Antibody mutations at the surface of an archaeal AsnC/Lrp ligand-binding domain

The antibody Fv covered an acidic helix, the loop after it, and a neighbouring loop and helix on the ligand-binding domain of an archaeal AsnC/Lrp transcription regulator. Nothing was tested at the bench; all structures and effects on binding are model predictions.

Target: MPAAIVLVSCDVGKEDSVADELCSMQGVENVAIVYGAYDLVVKLSAETLEGLEGLIIRKLRMLPGIRTTVTLMVSRECPVR

Starting Fv: VH: QVQLQQPGAELVKPGTSMKLSCKASGYTFTYANMHWVKQRPGQGLEWIGMIYDGTGRTKYNENFKSKATLTVDKSSSTAYMQFSSLTSEDSAVYYCVRMEKSEENPFYFVWYWGQGTTLTVSS VL: DIVLTQSPASLAVSLGQRATISCRASESLSSGGDDDLHWYQQKPGQPPKLLIFRGDELESGIPVRFSGSGSRTDFTLTINPVEADDVATYYCHQNFLTPETFGSGTKLEIK

In silico complex, binder last:
């Protein structure tokens, strides 16, 4: 399936509310709350590239409390055990 | 599997407050959310709102903001909906509905419905 | 709020024939490659039962004679062939935006 990794910076104090929305969003495989330059690392997937783009632009980026995002489209994955 | 236990029926007088319960079992309570749905006799379905199990944050249908308050008690695995002041218009069946990610495919959600509580508001 | 307009309000179909139920959304429900529209069956005294999710996905344990089609704003539930056990009210549901909303329902009867 097409996939992306999105790095998310939140407005101060909005990390939990953004995480709640992302954890309840269809197409979101994983949400990690992290320390560092970003607050959240999100893995998304969809059945098509058009669907993946729509999920990012129309759902993720529209969440209140997000300050900035960086989208990294997955080219291929190396399976691990 | 997730099971939701609701009281079958409640009879109350107008003007009172009341709290409906929804007890969940067979699950990980901290990774899901609980929704509440109203259905008047012979009528369709209305979404009341939802609560996130982990944070206790809520979202409400604007039509119910002044009527209902949603809470969770993690220690008893129970979600509650409290009414502020009951009228005959509140007589309905109230369902709790739990939404969780599928274990088989995290792209999908699974919805578990309670059996509903029939609330009758009568003098 | 997203309005779901269901038609018809009631439908009488002979056993073995095809039933079709329409749901139209006031705005697009496309999300993540599929549509955030779902179909439920409800019999008296029971909670709604999920039949079809995300527009066209058949729920586990639901007979293949139920199918969903359409996209974006226009959706159809098809029951083919109709059996006696299908007498119920059918609702469409969207969870694309809060508040979540339901169609007004379609009562299916056998004639």
């Amino acid at each position: 399936m097409p996939a992306a990794i999105v790095l998310v910076s939140c407005d101060v104090g909005k990390e939990d509310s953004v995480a709640d929305e992302l954890c309840s969003m269809q197409g979101v495989e994983n949400v990690a709350i992290v320390y560092g330059a970003y607050d959240l690392v999100v893995k998304l997937s969809a059945e098509t590239l058009e669907g993946l783009e729509g999920l990012i632009i129309r759902k993720l980026r529209m969440l209140p409390g997000i300050r900035t995002t960086v989208t990294l489209m997955v080219s291929r994955e190396c399976p691990v055990r | 599997q997730v099971q939701l236990q609701q009281p079958g029926a409640e009879l109350v007088k107008p003007g009172t407050s009341m709290k409906l319960s929804c007890k969940a079992s067979g699950y990980t309570f901290t990774y899901a959310n609980m929704h509440w749905v109203k259905q008047r006799p012979g009528q369709g379905l209305e979404w009341i709102g939802m609560i996130y199990d982990g944070t206790g944050r809520t979202k409400y249908n604007e039509n119910f903001k002044s009527k209902a308050t949603l809470t969770v008690d993690k220690s008893s695995s129970t979600a509650y909906m409290q009414f502020s002041s009951l009228t005959s218009e509140d007589s309905a069946v109230y369902y709790c509905v739990r939404m969780e990610k599928s274990e088989e495919n995290p792209f999908y959600f699974v919805w578990y419905w309670g059996q509903g509580t029939t609330l009758t508001v009568s003098s | 709020d997203i309005v779901l307009t269901q038609s018809p309000a009631s439908l009488a179909v002979s056993l073995g024939q095809r039933a079709t139920i329409s749901c139209r959304a006031s705005e697009s429900l496309s999300s993540g490659g599929d549509d955030d529209l779902h179909w439920y069956q409800q019999k008296p005294g029971q909670p709604p039962k999920l039949l079809i999710f995300r527009g066209d996905e058949l729920e586990s344990g639901i007979p293949v004679r139920f199918s969903g089609s359409g996209s974006r704003t226009d959706f159809t539930l098809t029951i083919n062939p109709v059996e006696a056990d299908d007498v119920a009210t059918y609702y469409c549901h969207q969870n694309f935006l809060t508040p979540e909303t339901f169609g007004s329902g379609t009562k299916l009867e056998i004639k």

Numbering runs sequentially along each chain. At the start, heavy-chain CDR-H2 faced target Asp20 and Glu21, CDR-H3 lay across target Ser24 to Val28, and the light-chain loops approached target Glu47, Arg58 and Lys59. Each variant was compared with the parent sequence, meaning the best design up to that point.

1. Mutating light-chain glycine 32 to proline and glycine 33 to serine lowered predicted affinity, so the parent sequence stayed. Both glycines had grazed target Gly51. The variant could not be placed reliably, leaving the cause unclear.

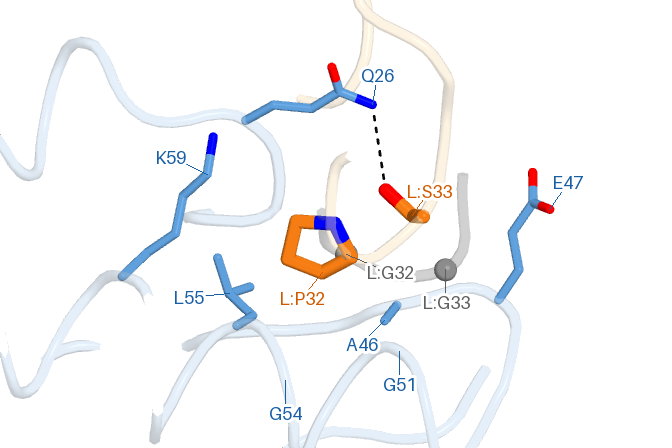
Light-chain glycine 32 to proline and glycine 33 to serine near target Gly51, with old side chains gray, new ones orange and target residues blue. Throughout, dashed lines are the polar contacts of just the one model drawn; the description keeps to bonds found in a majority of the models.

2. Heavy-chain tyrosine 52 to glutamine, with light-chain glycine 32 to threonine, was inferior by the score and was dropped. The tyrosine had rested on target Asp20 and hydrogen-bonded to Glu21. Losing its ring may have mattered, but no dependable complex emerged to show this.

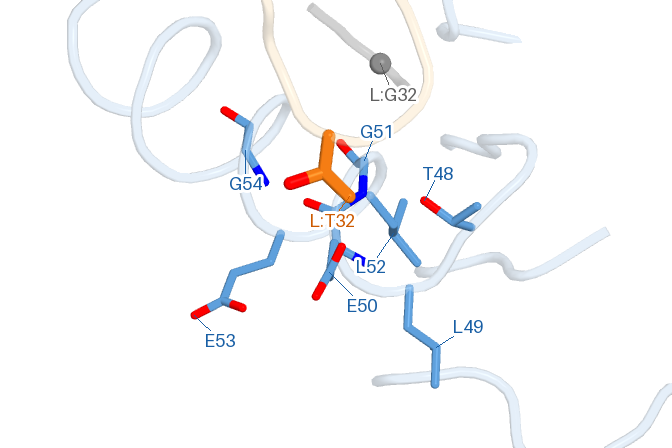
Light-chain glycine 32 to threonine near target Gly51, with the variant laid onto the earlier pose.

3. Heavy-chain lysine 101 to arginine and light-chain aspartate 34 to glycine were predicted to improve binding and were carried forward. The lysine had hydrogen-bonded to the backbone of target Val28; arginine, with its branched head, also reached the backbone of Cys23. Glycine removed a negative charge beside target Glu47. Either could explain the gain.

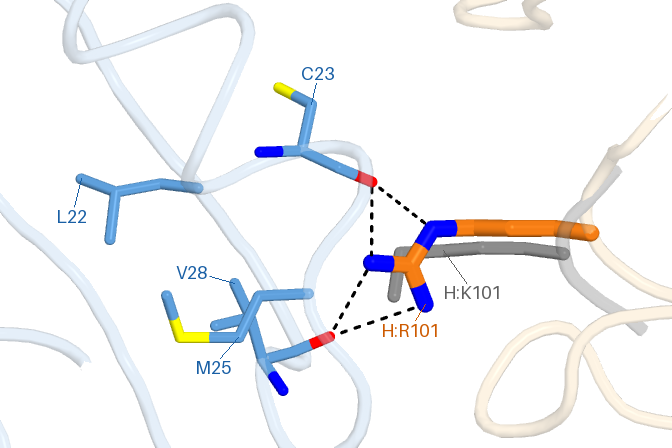
Heavy-chain lysine 101 to arginine beside target Cys23 and Val28.

4. With heavy-chain glycine 54 to arginine and light-chain glutamate 57 to lysine, predicted affinity was higher, and both entered the parent sequence. Where glycine had made no lasting contact, arginine formed salt bridges with target Asp16 and Asp20 and hydrogen-bonded to the Asp16 backbone. Lysine turned a like-charge encounter with target Glu47 into a salt bridge. Both plausibly helped by complementing an acidic surface.

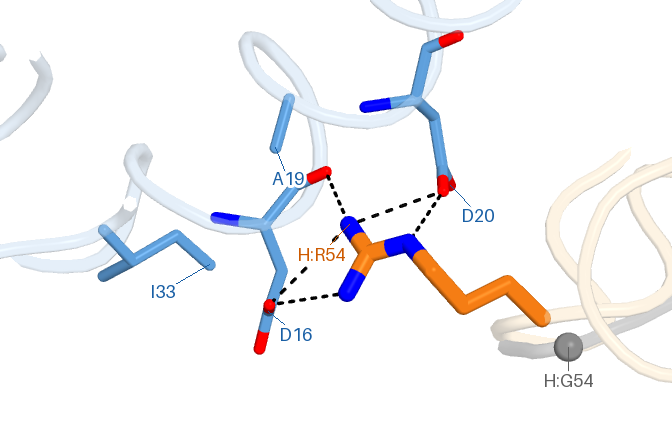
Heavy-chain glycine 54 to arginine beside target Asp16 and Asp20.

5. Heavy-chain phenylalanine 29 to glutamate and tyrosine 52 to phenylalanine, plus light-chain serine 31 to valine, gave a variant more likely to bind, by the model. All were kept. Phe52 still lay against target Asp20 but lacked the hydrogen bond to Glu21, which was apparently dispensable. Val31 settled against target Leu55 and Lys59, which serine had only brushed, and light-chain Gly32 gained a backbone hydrogen bond to target Gly51. Heavy-chain position 29 had no steady contact before or after.

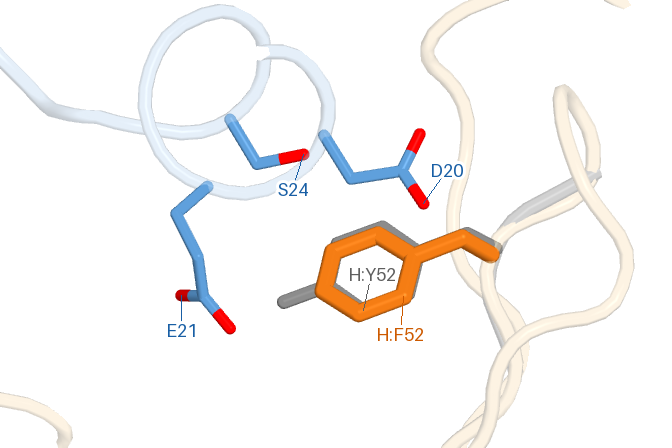
Heavy-chain tyrosine 52 to phenylalanine near target Asp20, Glu21 and Ser24.

6. Heavy-chain phenylalanine 52 to tyrosine and phenylalanine 109 to threonine, with light-chain glycine 32 to isoleucine, were predicted to destabilize the complex greatly and were discarded. No trustworthy pose was found. Phe109 had covered target Ser24 to Gln26, and Gly32 had hydrogen-bonded to the target backbone at Glu47 and Gly51. Since Tyr52 had been accommodated earlier, the other mutations were likelier suspects.

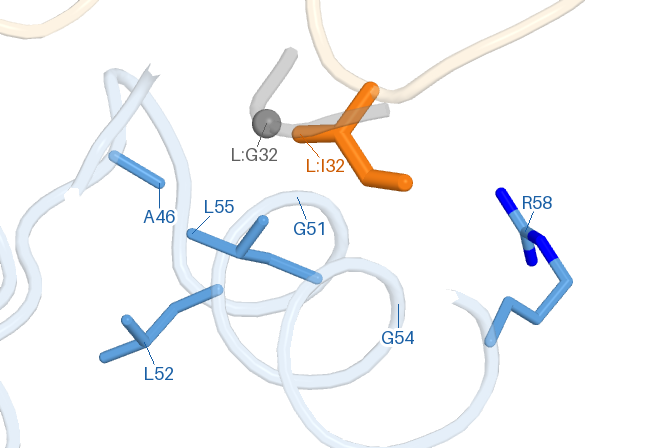
Light-chain glycine 32 to isoleucine near target Gly51 and Leu55.

7. Light-chain serine 30 to valine, glycine 32 to methionine and glycine 33 to asparagine left predicted affinity much lower, and none was retained. Val30 met target Glu50 in place of serine's backbone bond to Arg58. Met32 lay against target Gln26, Gly27 and Ala46, while Asn33 hydrogen-bonded to Glu47. However, the backbone bond from position 32 to target Glu47 vanished, as did those from heavy-chain Arg101 to target Met25 and Val28. The bulkier loop may have disturbed the seating of CDR-H3.

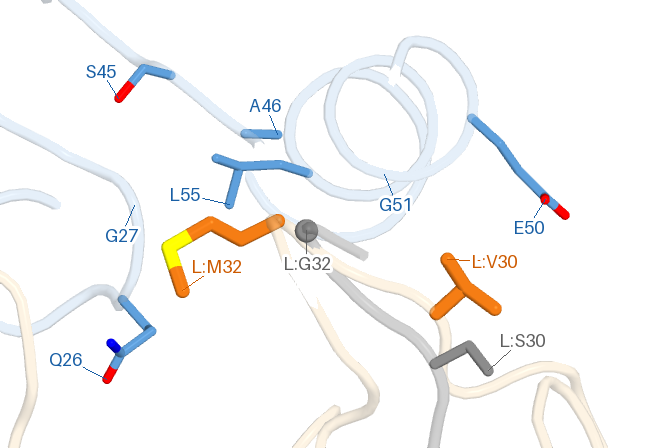
Light-chain glycine 32 to methionine and serine 30 to valine near target Gln26, Ala46 and Glu50.

8. Heavy-chain asparagine 33 to glutamate and phenylalanine 107 to methionine, with light-chain phenylalanine 96 to threonine, proved superior by the score and formed the new parent sequence. Glu33 preserved the hydrogen bond to target Ser24. Met107 lay against target Met1, Gly27, Ser45 and Ala46 and added a backbone hydrogen bond to Gly27, perhaps because a flexible side chain let the loop sit closer. Thr96 largely gave up the ring's contacts with target Arg58 and Lys59, suggesting these were expendable.

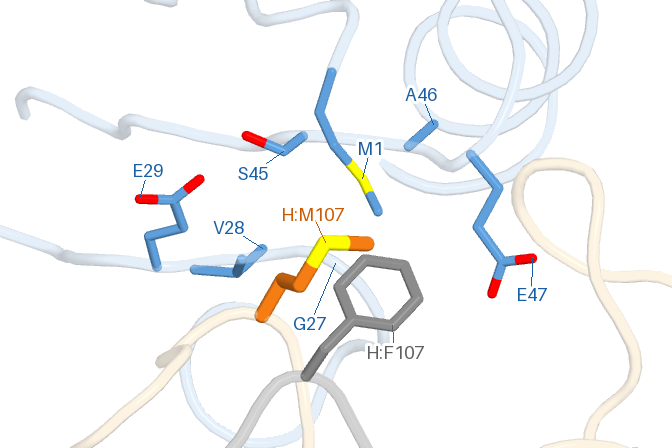
Heavy-chain phenylalanine 107 to methionine among target Met1, Gly27, Ser45 and Ala46.

9. Heavy-chain proline 106 to tyrosine and light-chain aspartate 36 to tyrosine were predicted to impair binding severely and were rejected. Proline had rested on target Glu29; Tyr106 hydrogen-bonded to it and to Ser45. Tyr36 hydrogen-bonded to target Gln26, which aspartate had scarcely reached. Yet heavy-chain Met107 lost its backbone bonds to target Gln26 and Gly27, possibly a greater cost than the new contacts could repay.

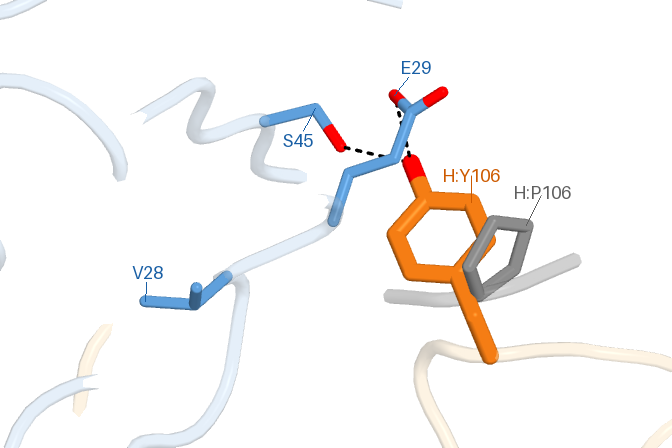
Heavy-chain proline 106 to tyrosine beside target Val28, Glu29 and Ser45.

10. After heavy-chain phenylalanine 52 to valine and light-chain glycine 33 to alanine, the antibody was far less likely to bind, by the model, and the parent sequence stood. The pose became uncertain. Valine may have been too small to span target Asp20 and Ser24 as the ring had, or alanine may have constrained a loop that skimmed target Glu47, Thr48 and Gly51.

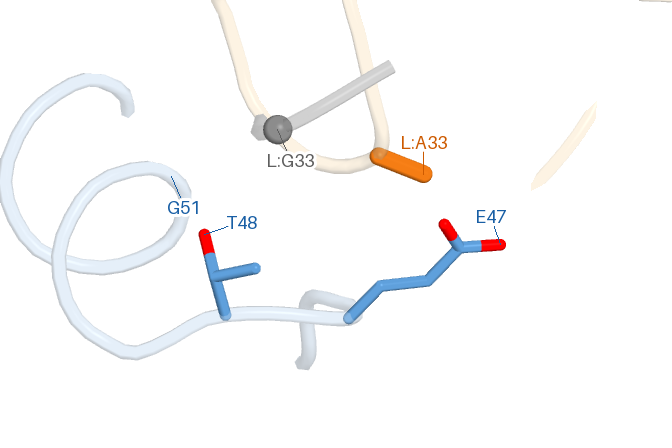
Light-chain glycine 33 to alanine near target Glu47, Thr48 and Gly51.

11. Heavy-chain phenylalanine 109 to glutamine and light-chain glycine 32 to threonine left predicted affinity about the same and were not adopted. Gln109 traded the ring's broad contact for hydrogen bonds to target Ser24 and Gln26. Thr32 leaned on target Lys59 instead of bonding to the Glu47 backbone. Neither original residue seemed indispensable, although opposing effects could have cancelled.

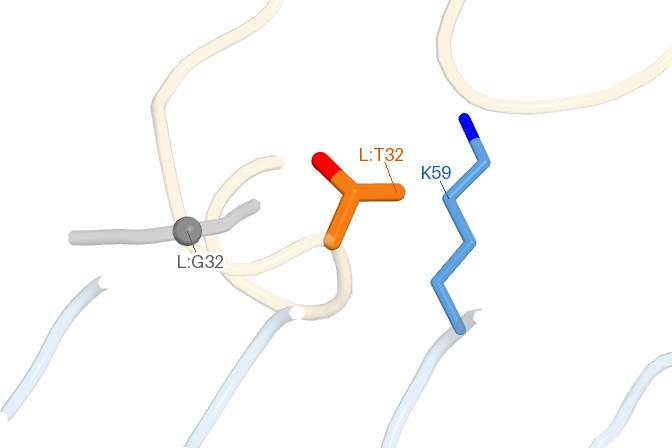
Light-chain glycine 32 to threonine beside target Lys59, with the old binder laid onto the new pose.

12. Heavy-chain arginine 57 to tyrosine, paired with light-chain glycine 32 to proline, was markedly inferior by the score and was set aside. No reliable pose resulted. Tyrosine could not reproduce arginine's salt bridge to target Asp20, and proline, rigid and lacking an amide hydrogen, may have disrupted the backbone bond to target Glu47.

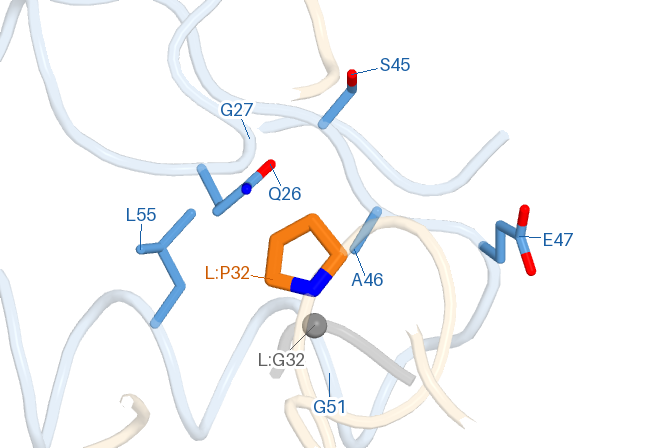
Light-chain glycine 32 to proline near target Glu47 and Gly51.

13. Heavy-chain tyrosine 31 to valine and arginine 54 to lysine were predicted to destabilize the complex, so neither was kept. Valine maintained the contact with target Cys23, but lysine lost arginine's hold on target Asp16 and Asp20. Charge alone seemed insufficient here, presumably because arginine's longer, forked side chain could reach both acids.

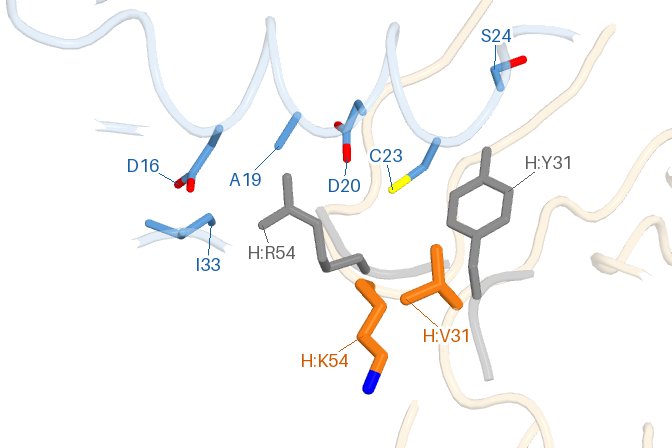
Heavy-chain arginine 54 to lysine and tyrosine 31 to valine near target Asp16, Asp20 and Cys23.

14. Heavy-chain phenylalanine 52 to proline and proline 106 to aspartate, with light-chain glycine 33 to histidine, sharply lowered predicted affinity and were abandoned. The complex could not be modelled with confidence. The mutations removed the ring over target Asp20, introduced an acid where proline had touched target Glu29, and enlarged a residue near target Gly51; any might have contributed.

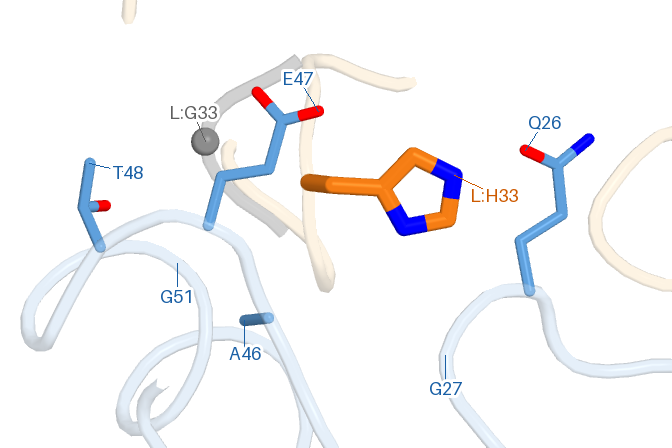
Light-chain glycine 33 to histidine near target Glu47, Thr48 and Gly51.

15. Heavy-chain arginine 57 to alanine, lysine 59 to asparagine and proline 106 to lysine were predicted to impair binding greatly, and the parent sequence remained. Ala57 and Asn59 forfeited the salt bridges to target Asp20 and Glu21, respectively, while Lys106 merely rested on target Glu29 as proline had. The lost charge pairs were the most plausible cause.

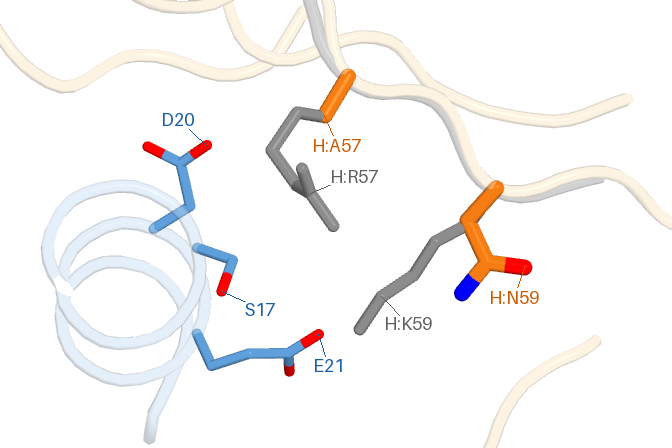
Heavy-chain arginine 57 to alanine and lysine 59 to asparagine facing target Ser17, Asp20 and Glu21.

16. Heavy-chain methionine 107 to phenylalanine, with light-chain asparagine 95 to aspartate and glutamate 100 to tryptophan, was inferior by the score and was not retained. Phe107 additionally touched target Glu47 but lost the backbone bond to Gly27, and heavy-chain Pro106 slipped off target Glu29. The light-chain positions had no steady target contact before or after. This pointed toward a preference for methionine, though indirect light-chain effects remained possible.

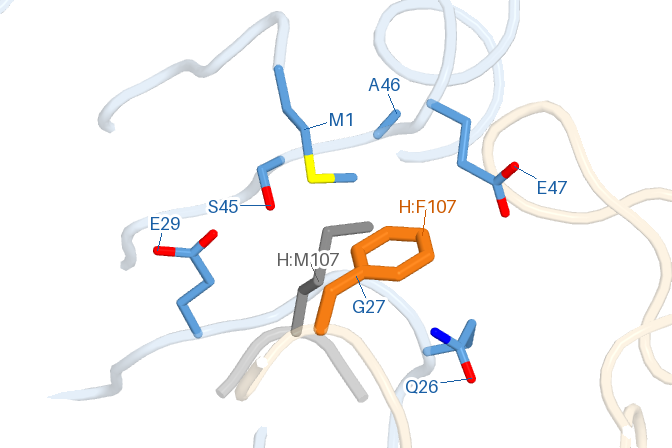
Heavy-chain methionine 107 to phenylalanine near target Gly27, Ala46 and Glu47.

The best design was variant 8, which accumulated the mutations of variants 3, 4, 5 and 8. Its predicted affinity was far higher than that of the starting Fv, and its interface was modelled with confidence.

Final Fv: VH: QVQLQQPGAELVKPGTSMKLSCKASGYTETYAEMHWVKQRPGQGLEWIGMIFDRTGRTKYNENFKSKATLTVDKSSSTAYMQFSSLTSEDSAVYYCVRMERSEENPMYFVWYWGQGTTLTVSS VL: DIVLTQSPASLAVSLGQRATISCRASESLSVGGGDDLHWYQQKPGQPPKLLIFRGDKLESGIPVRFSGSGSRTDFTLTINPVEADDVATYYCHQNTLTPETFGSGTKLEIK

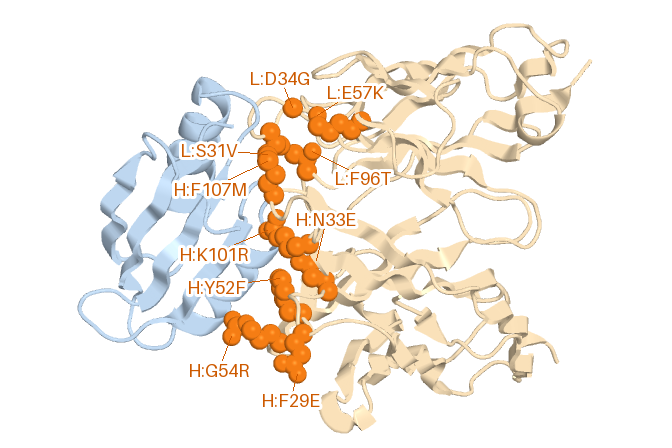
The whole final complex, with the target pale blue, the binder pale orange and side chains that differ from the start as orange spheres.

The predictions favored positive charge facing the target's acids: heavy-chain Arg54, Arg57 and Lys59 against Asp16, Asp20 and Glu21, and light-chain Arg54 and Lys57 against Glu47. They also favored an aromatic ring at heavy-chain 52 and close backbone engagement of target Cys23 to Val28, supplied by heavy-chain Arg101 and a flexible Met107 beside Pro106. Heavy-chain 109 accepted phenylalanine or glutamine, and the light-chain loop fared best with Val31 followed by glycines.

By the same predictions, the things to avoid were light-chain acids near target Glu47, lysine in place of heavy-chain Arg54, removal of the CDR-H2 charges, and bulky additions that cost CDR-H3 its backbone hydrogen bonds. Because mutations always came in groups, each single-position preference remained an inference.